# Editing an antibody Fv against the protease Prp

The target was the ribosomal processing cysteine protease Prp from Furfurilactobacillus: MIKVDISRNAKRQPVRFVMTGHAGAGDYGEDIVCAAASVLAITTVNALDEIAGVHPTISSDDDNGGFLEVVINDRNQAAETILATFILGMTQVAQKYTQFVTISDGHIN

The starting binder was an antibody Fv: VH: QVQLQQSGPELVRPGVSVKISCKGSGYIFELHSIHWVKQSHAESLEWIGVIYGFSGEGNYNQKFKDKATMTVDISSSTAYLELARLTSEDSAIYYCARKDTDYNVLGYWGQGTLVTVSS VL: DIVMTQTPKFLLVSAGDKVTITCKASQSVRNQVTWYQQKPGQSPKLLIYYATNRAAGVPDRFTGSGYGTDFTFTISTVQAEDLAVYFCQQDYQRPLTFGGGTKVEIK

Residues are numbered sequentially along each chain, not by an antibody scheme. All structures and effects on binding described here were predicted computationally, and none was measured in a laboratory.

The site comprised a target helix (V45, N46, D49, E50, I51), a loop (G53 to H55) and a strand (T57 to S60). The heavy chain mainly faced the helix, where heavy K99 formed a salt bridge with D49. The light chain mainly covered the loop and strand.

## Design 1: heavy Y52F and F54W

In CDR-H2, heavy Y52 hydrogen-bonded to target D49 and lay against D49, E50 and G53, while heavy F54 rested on I51. Predicted affinity increased, and both edits were carried forward.

F52 lost D49 but kept E50 and G53, and W54 still met I51. The hydroxyl was apparently dispensable, and the larger indole may have covered I51 better, though neither edit was tested alone.

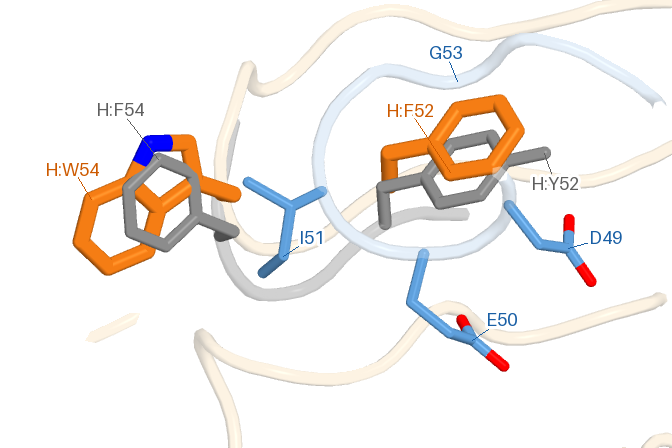
Heavy Y52F and F54W, with old side chains gray, new ones orange, and target D49, E50, I51 and G53 blue. Each close-up shows one of several predicted models, with close polar atoms joined by dashes; some don't hold up in repeat predictions, and the text doesn't count them.

## Design 2: light Y92L

Light Y92 in CDR-L3 leaned on target T57. With leucine there, predicted affinity held about level, and the edit was not kept.

L92 also reached T57, suggesting that this contact needed no aromatic ring. Elsewhere, heavy N104 gained contact with target I58.

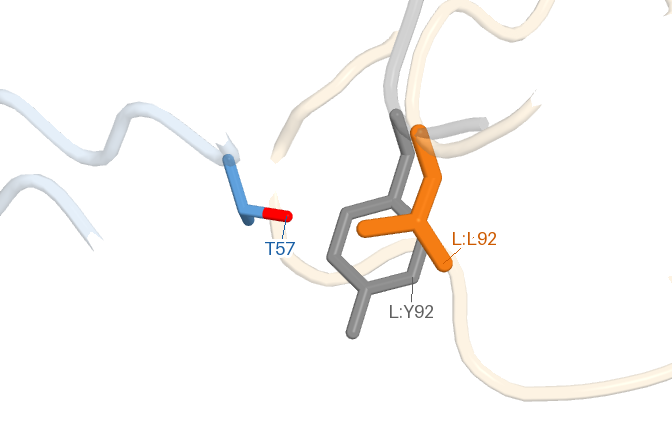
Light Y92L beside target T57.

## Design 3: light Y92W and L96Y

Both positions lay in CDR-L3, where light Y92 contacted target T57 and light L96 only grazed H55. The pair decreased predicted affinity and was dropped.

W92 retained T57, while Y96 pressed against H55 and hydrogen-bonded to it. These added contacts did not explain the decrease, although two bulkier residues may have crowded the loop.

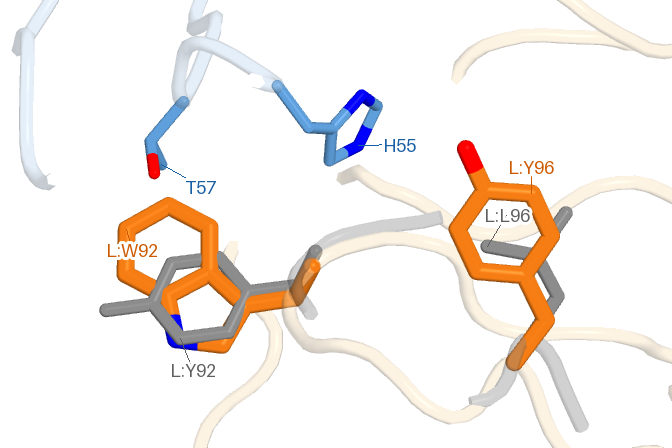
Light Y92W and L96Y with target H55 and T57.

## Design 4: light R30Y

In the best design so far, light R30 of CDR-L1 made a hydrogen bond to target S59 and a salt bridge with E69. Tyrosine left predicted affinity essentially unchanged, so arginine stayed.

Y30 found no stable partner on the target. The arginine's polar contacts probably contributed little overall, as is common where water competes for them.

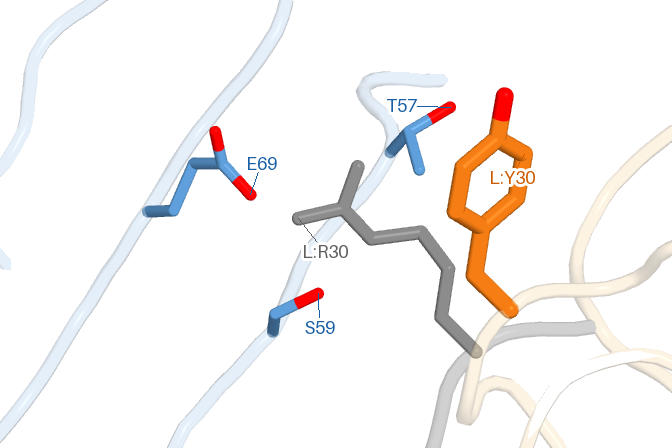
Light R30Y near target T57, S59 and E69.

## Design 5: heavy S33N and light Y50S

Heavy S33 in CDR-H1 hydrogen-bonded to target E50 through both backbone and side chain, and light Y50 in CDR-L2 sat against I58. Predicted affinity decreased sharply, and neither edit was retained.

The Fv could no longer be placed reliably on the target. Replacing the serine hydroxyl, removing the tyrosine ring, or both could have been responsible.

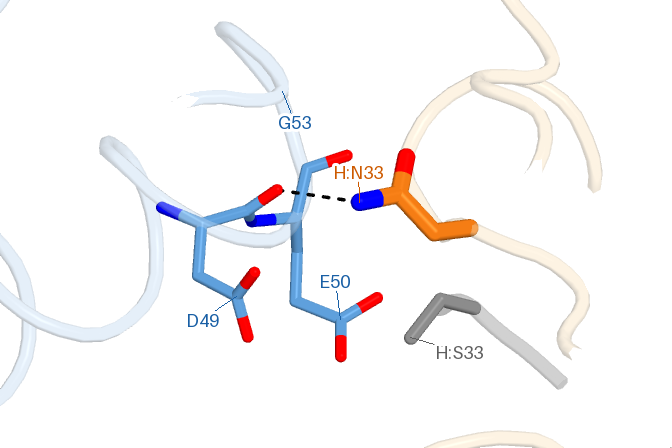
Heavy S33N with target D49, E50 and G53.

## Design 6: heavy S33M

Methionine replaced heavy S33, the residue doubly hydrogen-bonded to target E50. A large decrease in predicted affinity followed, and serine remained.

The binding arrangement was again uncertain, this time from one edit. Methionine is longer and lacks a hydroxyl, so it probably did not fit where serine approached E50.

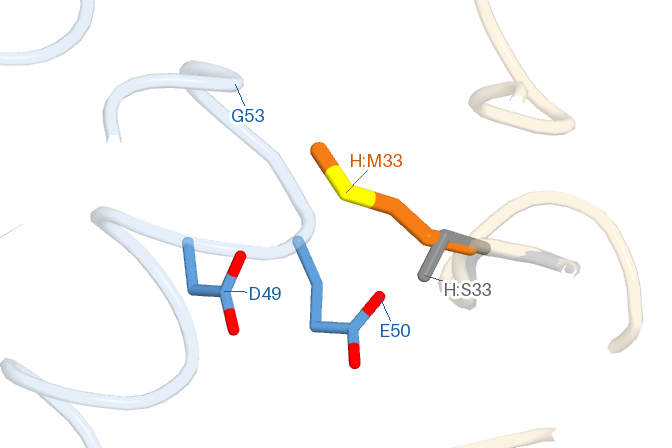
Heavy S33M laid onto the earlier design's pose, with target D49, E50 and G53.

## Design 7: heavy S33K and W54M

Before these edits, heavy S33 held target E50 and heavy W54 covered I51. Predicted affinity decreased steeply, and both edits were discarded.

No dependable complex emerged. Lysine could in principle pair with glutamate, but its length may have mattered more than its charge. The share due to W54M could not be separated.

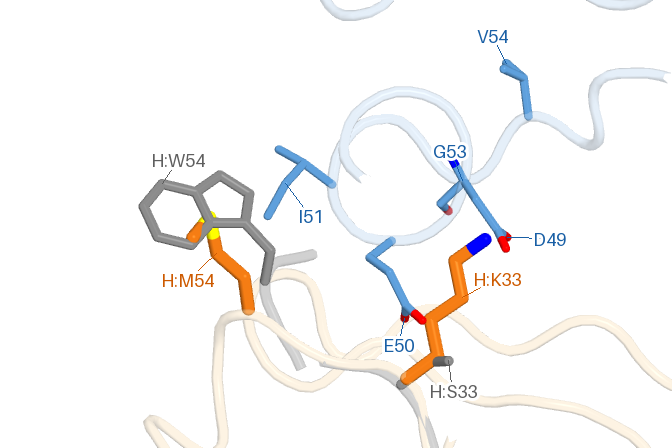
Heavy S33K and W54M superimposed on the earlier design's pose, near target D49, E50, I51, G53 and V54.

## Design 8: light R30K and R94Y

Light R30 engaged target S59 and E69. Light R94 in CDR-L3 formed a salt bridge with D49, hydrogen-bonded to the G53 backbone and lay along H55. Predicted affinity stayed about the same, and the pair was set aside.

K30 kept the E69 bridge, whereas Y94 kept only the H55 contact. That packing may have been the more useful part of R94's role, or the edits may have offset each other.

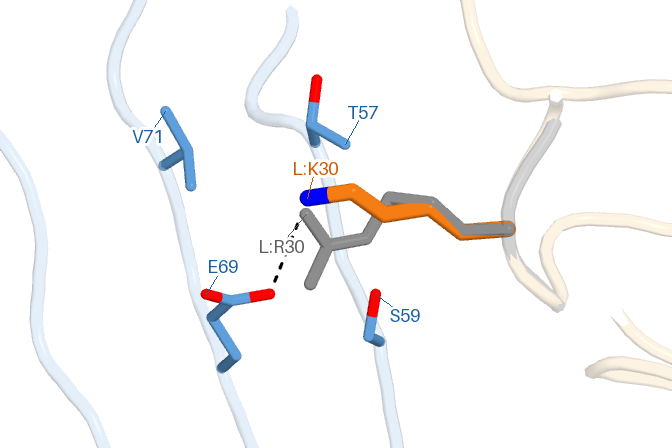
Light R30K among target T57, S59, E69 and V71.

## Design 9: heavy L31F and F52M

Heavy L31 in CDR-H1 brushed target E50 and I51, and heavy F52 rested against E50 and G53. Together the edits decreased predicted affinity and were not adopted.

F31 only skimmed E50, and M52 contacted I51 and G53. Light R30 gained contact with T57, but heavy T101 lost its backbone hydrogen bond to N46. The heavy chain may have sat less well on the helix, through either edit.

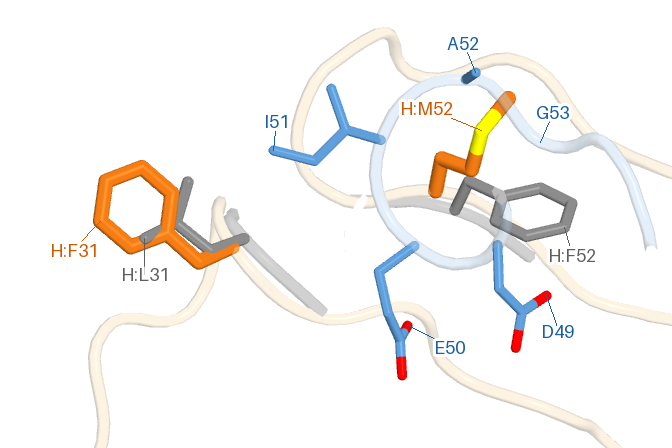
Heavy F52M and L31F along target D49 to G53.

## Design 10: heavy S33Y and N104V

Heavy S33 bonded to target E50, while heavy N104 in CDR-H3 hydrogen-bonded to N46 and D49. Predicted affinity decreased greatly, leaving Design 1 the best design so far.

The prediction gave no trustworthy placement. Valine's effect was not isolated, but the result fitted the idea that heavy position 33 had little room.

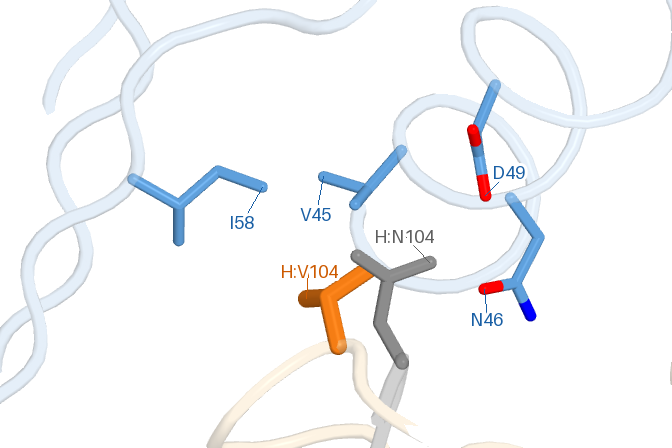
Heavy N104V with target V45, N46, D49 and I58.

## Design 11: heavy N104R

Arginine replaced heavy N104, the hydrogen-bond partner of target N46 and D49. Predicted affinity increased, making this the best design so far.

R104 gave up both bonds and settled against target V45. No salt bridge appeared despite the acidic helix, so the benefit plausibly came from arginine's long hydrocarbon stem covering a nonpolar patch.

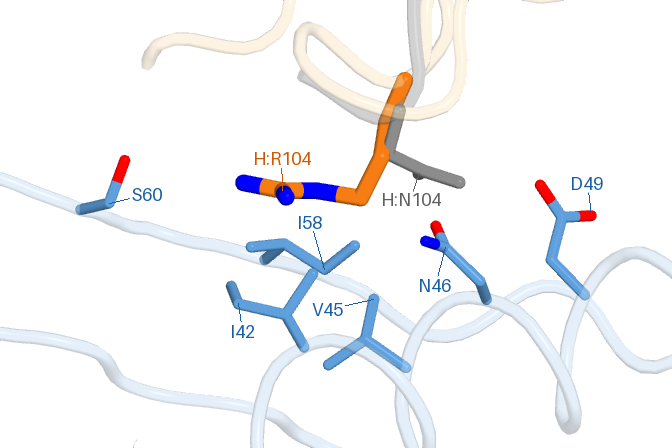
Heavy N104R amid target I42, V45, N46, D49, I58 and S60.

## Design 12: heavy S33G

This edit removed the side chain of heavy S33, which supplied one of its two hydrogen bonds to target E50. Predicted affinity hardly moved, and serine was retained.

G33 preserved the backbone bond, although heavy T101 lost its own to N46. Since every design with a larger residue here had fared badly, small size seemed more important than the hydroxyl.

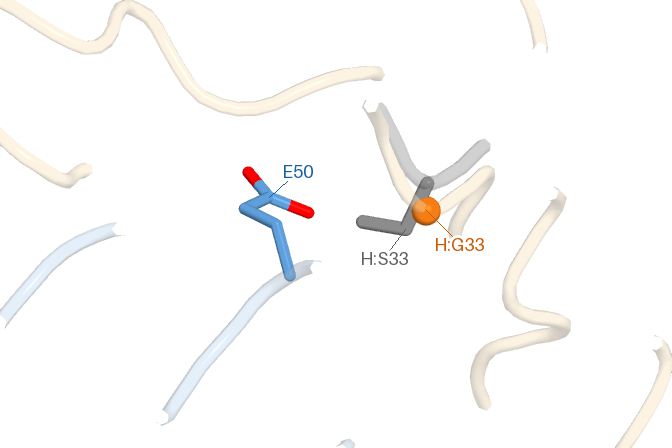
Heavy S33G next to target E50.

## Design 13: light D91E

Light D91 in CDR-L3 hydrogen-bonded to target H55 through backbone and side chain. Glutamate made no appreciable difference to predicted affinity and was not carried forward.

E91 kept only the backbone bond, suggesting that the side-chain bond added little.

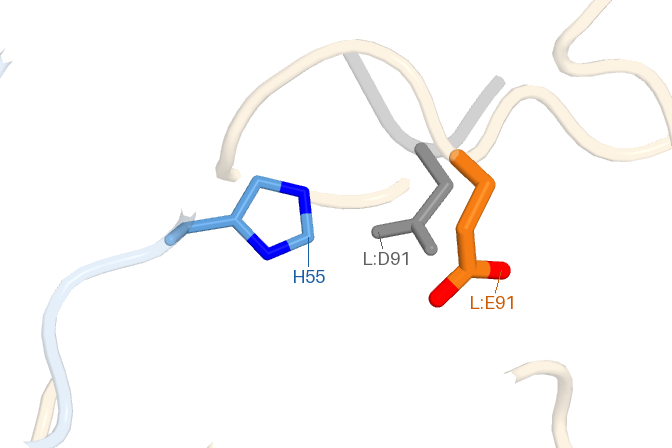
Light D91E beside target H55.

## Design 14: heavy T101I

Heavy T101 in CDR-H3 nestled against target N46 and made a backbone hydrogen bond to it. Predicted affinity was similar with isoleucine, so threonine stayed.

I101 reproduced both contacts, probably because it shares threonine's branched shape and neither contact required the hydroxyl.

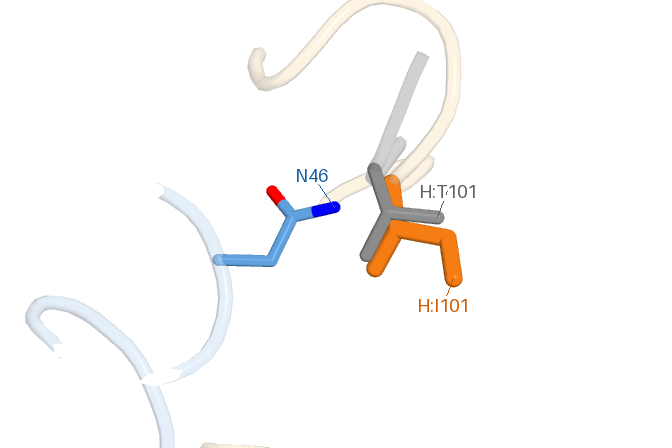
Heavy T101I with target N46.

## Design 15: light R30L and A55H

Light R30 now lay against target T57 and formed a salt bridge with E69, while light A55 in CDR-L2 had no lasting target contact. The pair increased predicted affinity, and both edits were kept.

L30 made only glancing contact with target T57, I58 and S59, and the new light H55 had no steady partner on the target either. The contacts did not explain the gain, which could not be assigned to either edit.

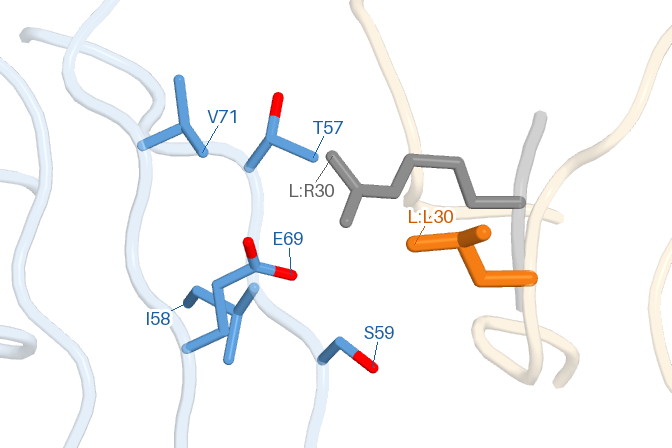
Light R30L near target T57, I58, S59, E69 and V71.

## Design 16: heavy L31E and S33G

Heavy L31 lightly touched target E50 and I51, and heavy S33 made its two bonds to E50. Predicted affinity decreased markedly, and the pair was rejected.

E31 grazed E50, G33 kept only the backbone bond, and heavy T101 gained contact with E50. Because S33G alone had been neutral in Design 12, repulsion between heavy E31 and target E50 was a likely cause, though the edits may have acted together.

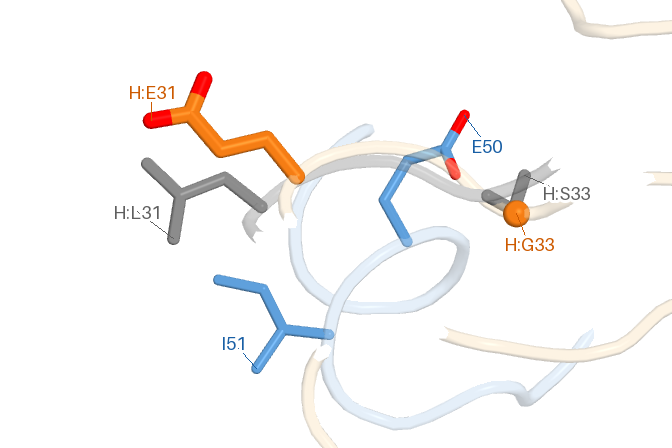
Heavy S33G and L31E with target E50 and I51.

## Design 17: light Y92F

Phenylalanine removed the hydroxyl from light Y92, which rested on target T57. Predicted affinity remained about level, and tyrosine stayed.

F92 maintained the contact, as leucine had, suggesting that nonpolar packing sufficed.

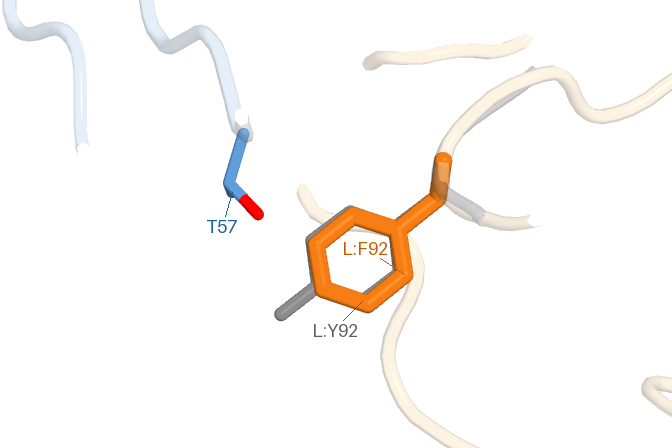
Light Y92F against target T57.

## The final design and what the target favored

Design 15 was the best overall, carrying heavy Y52F, F54W and N104R with light R30L and A55H. Its predicted affinity was far above that of the start, and its modelled interface was moderately confident.

Its sequence was: VH: QVQLQQSGPELVRPGVSVKISCKGSGYIFELHSIHWVKQSHAESLEWIGVIFGWSGEGNYNQKFKDKATMTVDISSSTAYLELARLTSEDSAIYYCARKDTDYRVLGYWGQGTLVTVSS VL: DIVMTQTPKFLLVSAGDKVTITCKASQSVLNQVTWYQQKPGQSPKLLIYYATNRHAGVPDRFTGSGYGTDFTFTISTVQAEDLAVYFCQQDYQRPLTFGGGTKVEIK

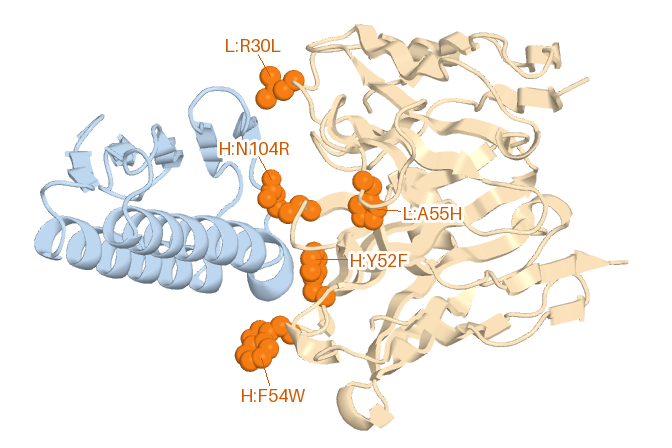
The final complex, with the target pale blue, the binder pale orange, and side chains that differ from the start as orange spheres.

On the target helix, the predictions favored a small residue at heavy 33, serine or possibly glycine, with its backbone bonded to E50. They also favored the aromatic pair heavy F52 and W54 over E50, G53 and I51, and the long heavy R104 across V45 and I58. Heavy 101 held N46 as either threonine or isoleucine. Heavy K99, never edited, paired with target D49, as did light R94.

Along the loop and strand, light 91 bonded to target H55 through its backbone, and the unedited light Q32 bonded to the I58 backbone. Light 92 accepted tyrosine, phenylalanine or leucine against T57, and light 30 needed no positive charge.

The predictions argued most strongly against enlarging heavy 33. They also disfavored three combinations: acidic heavy E31 with G33 beside target E50, heavy F31 with M52, and bulky light W92 with Y96.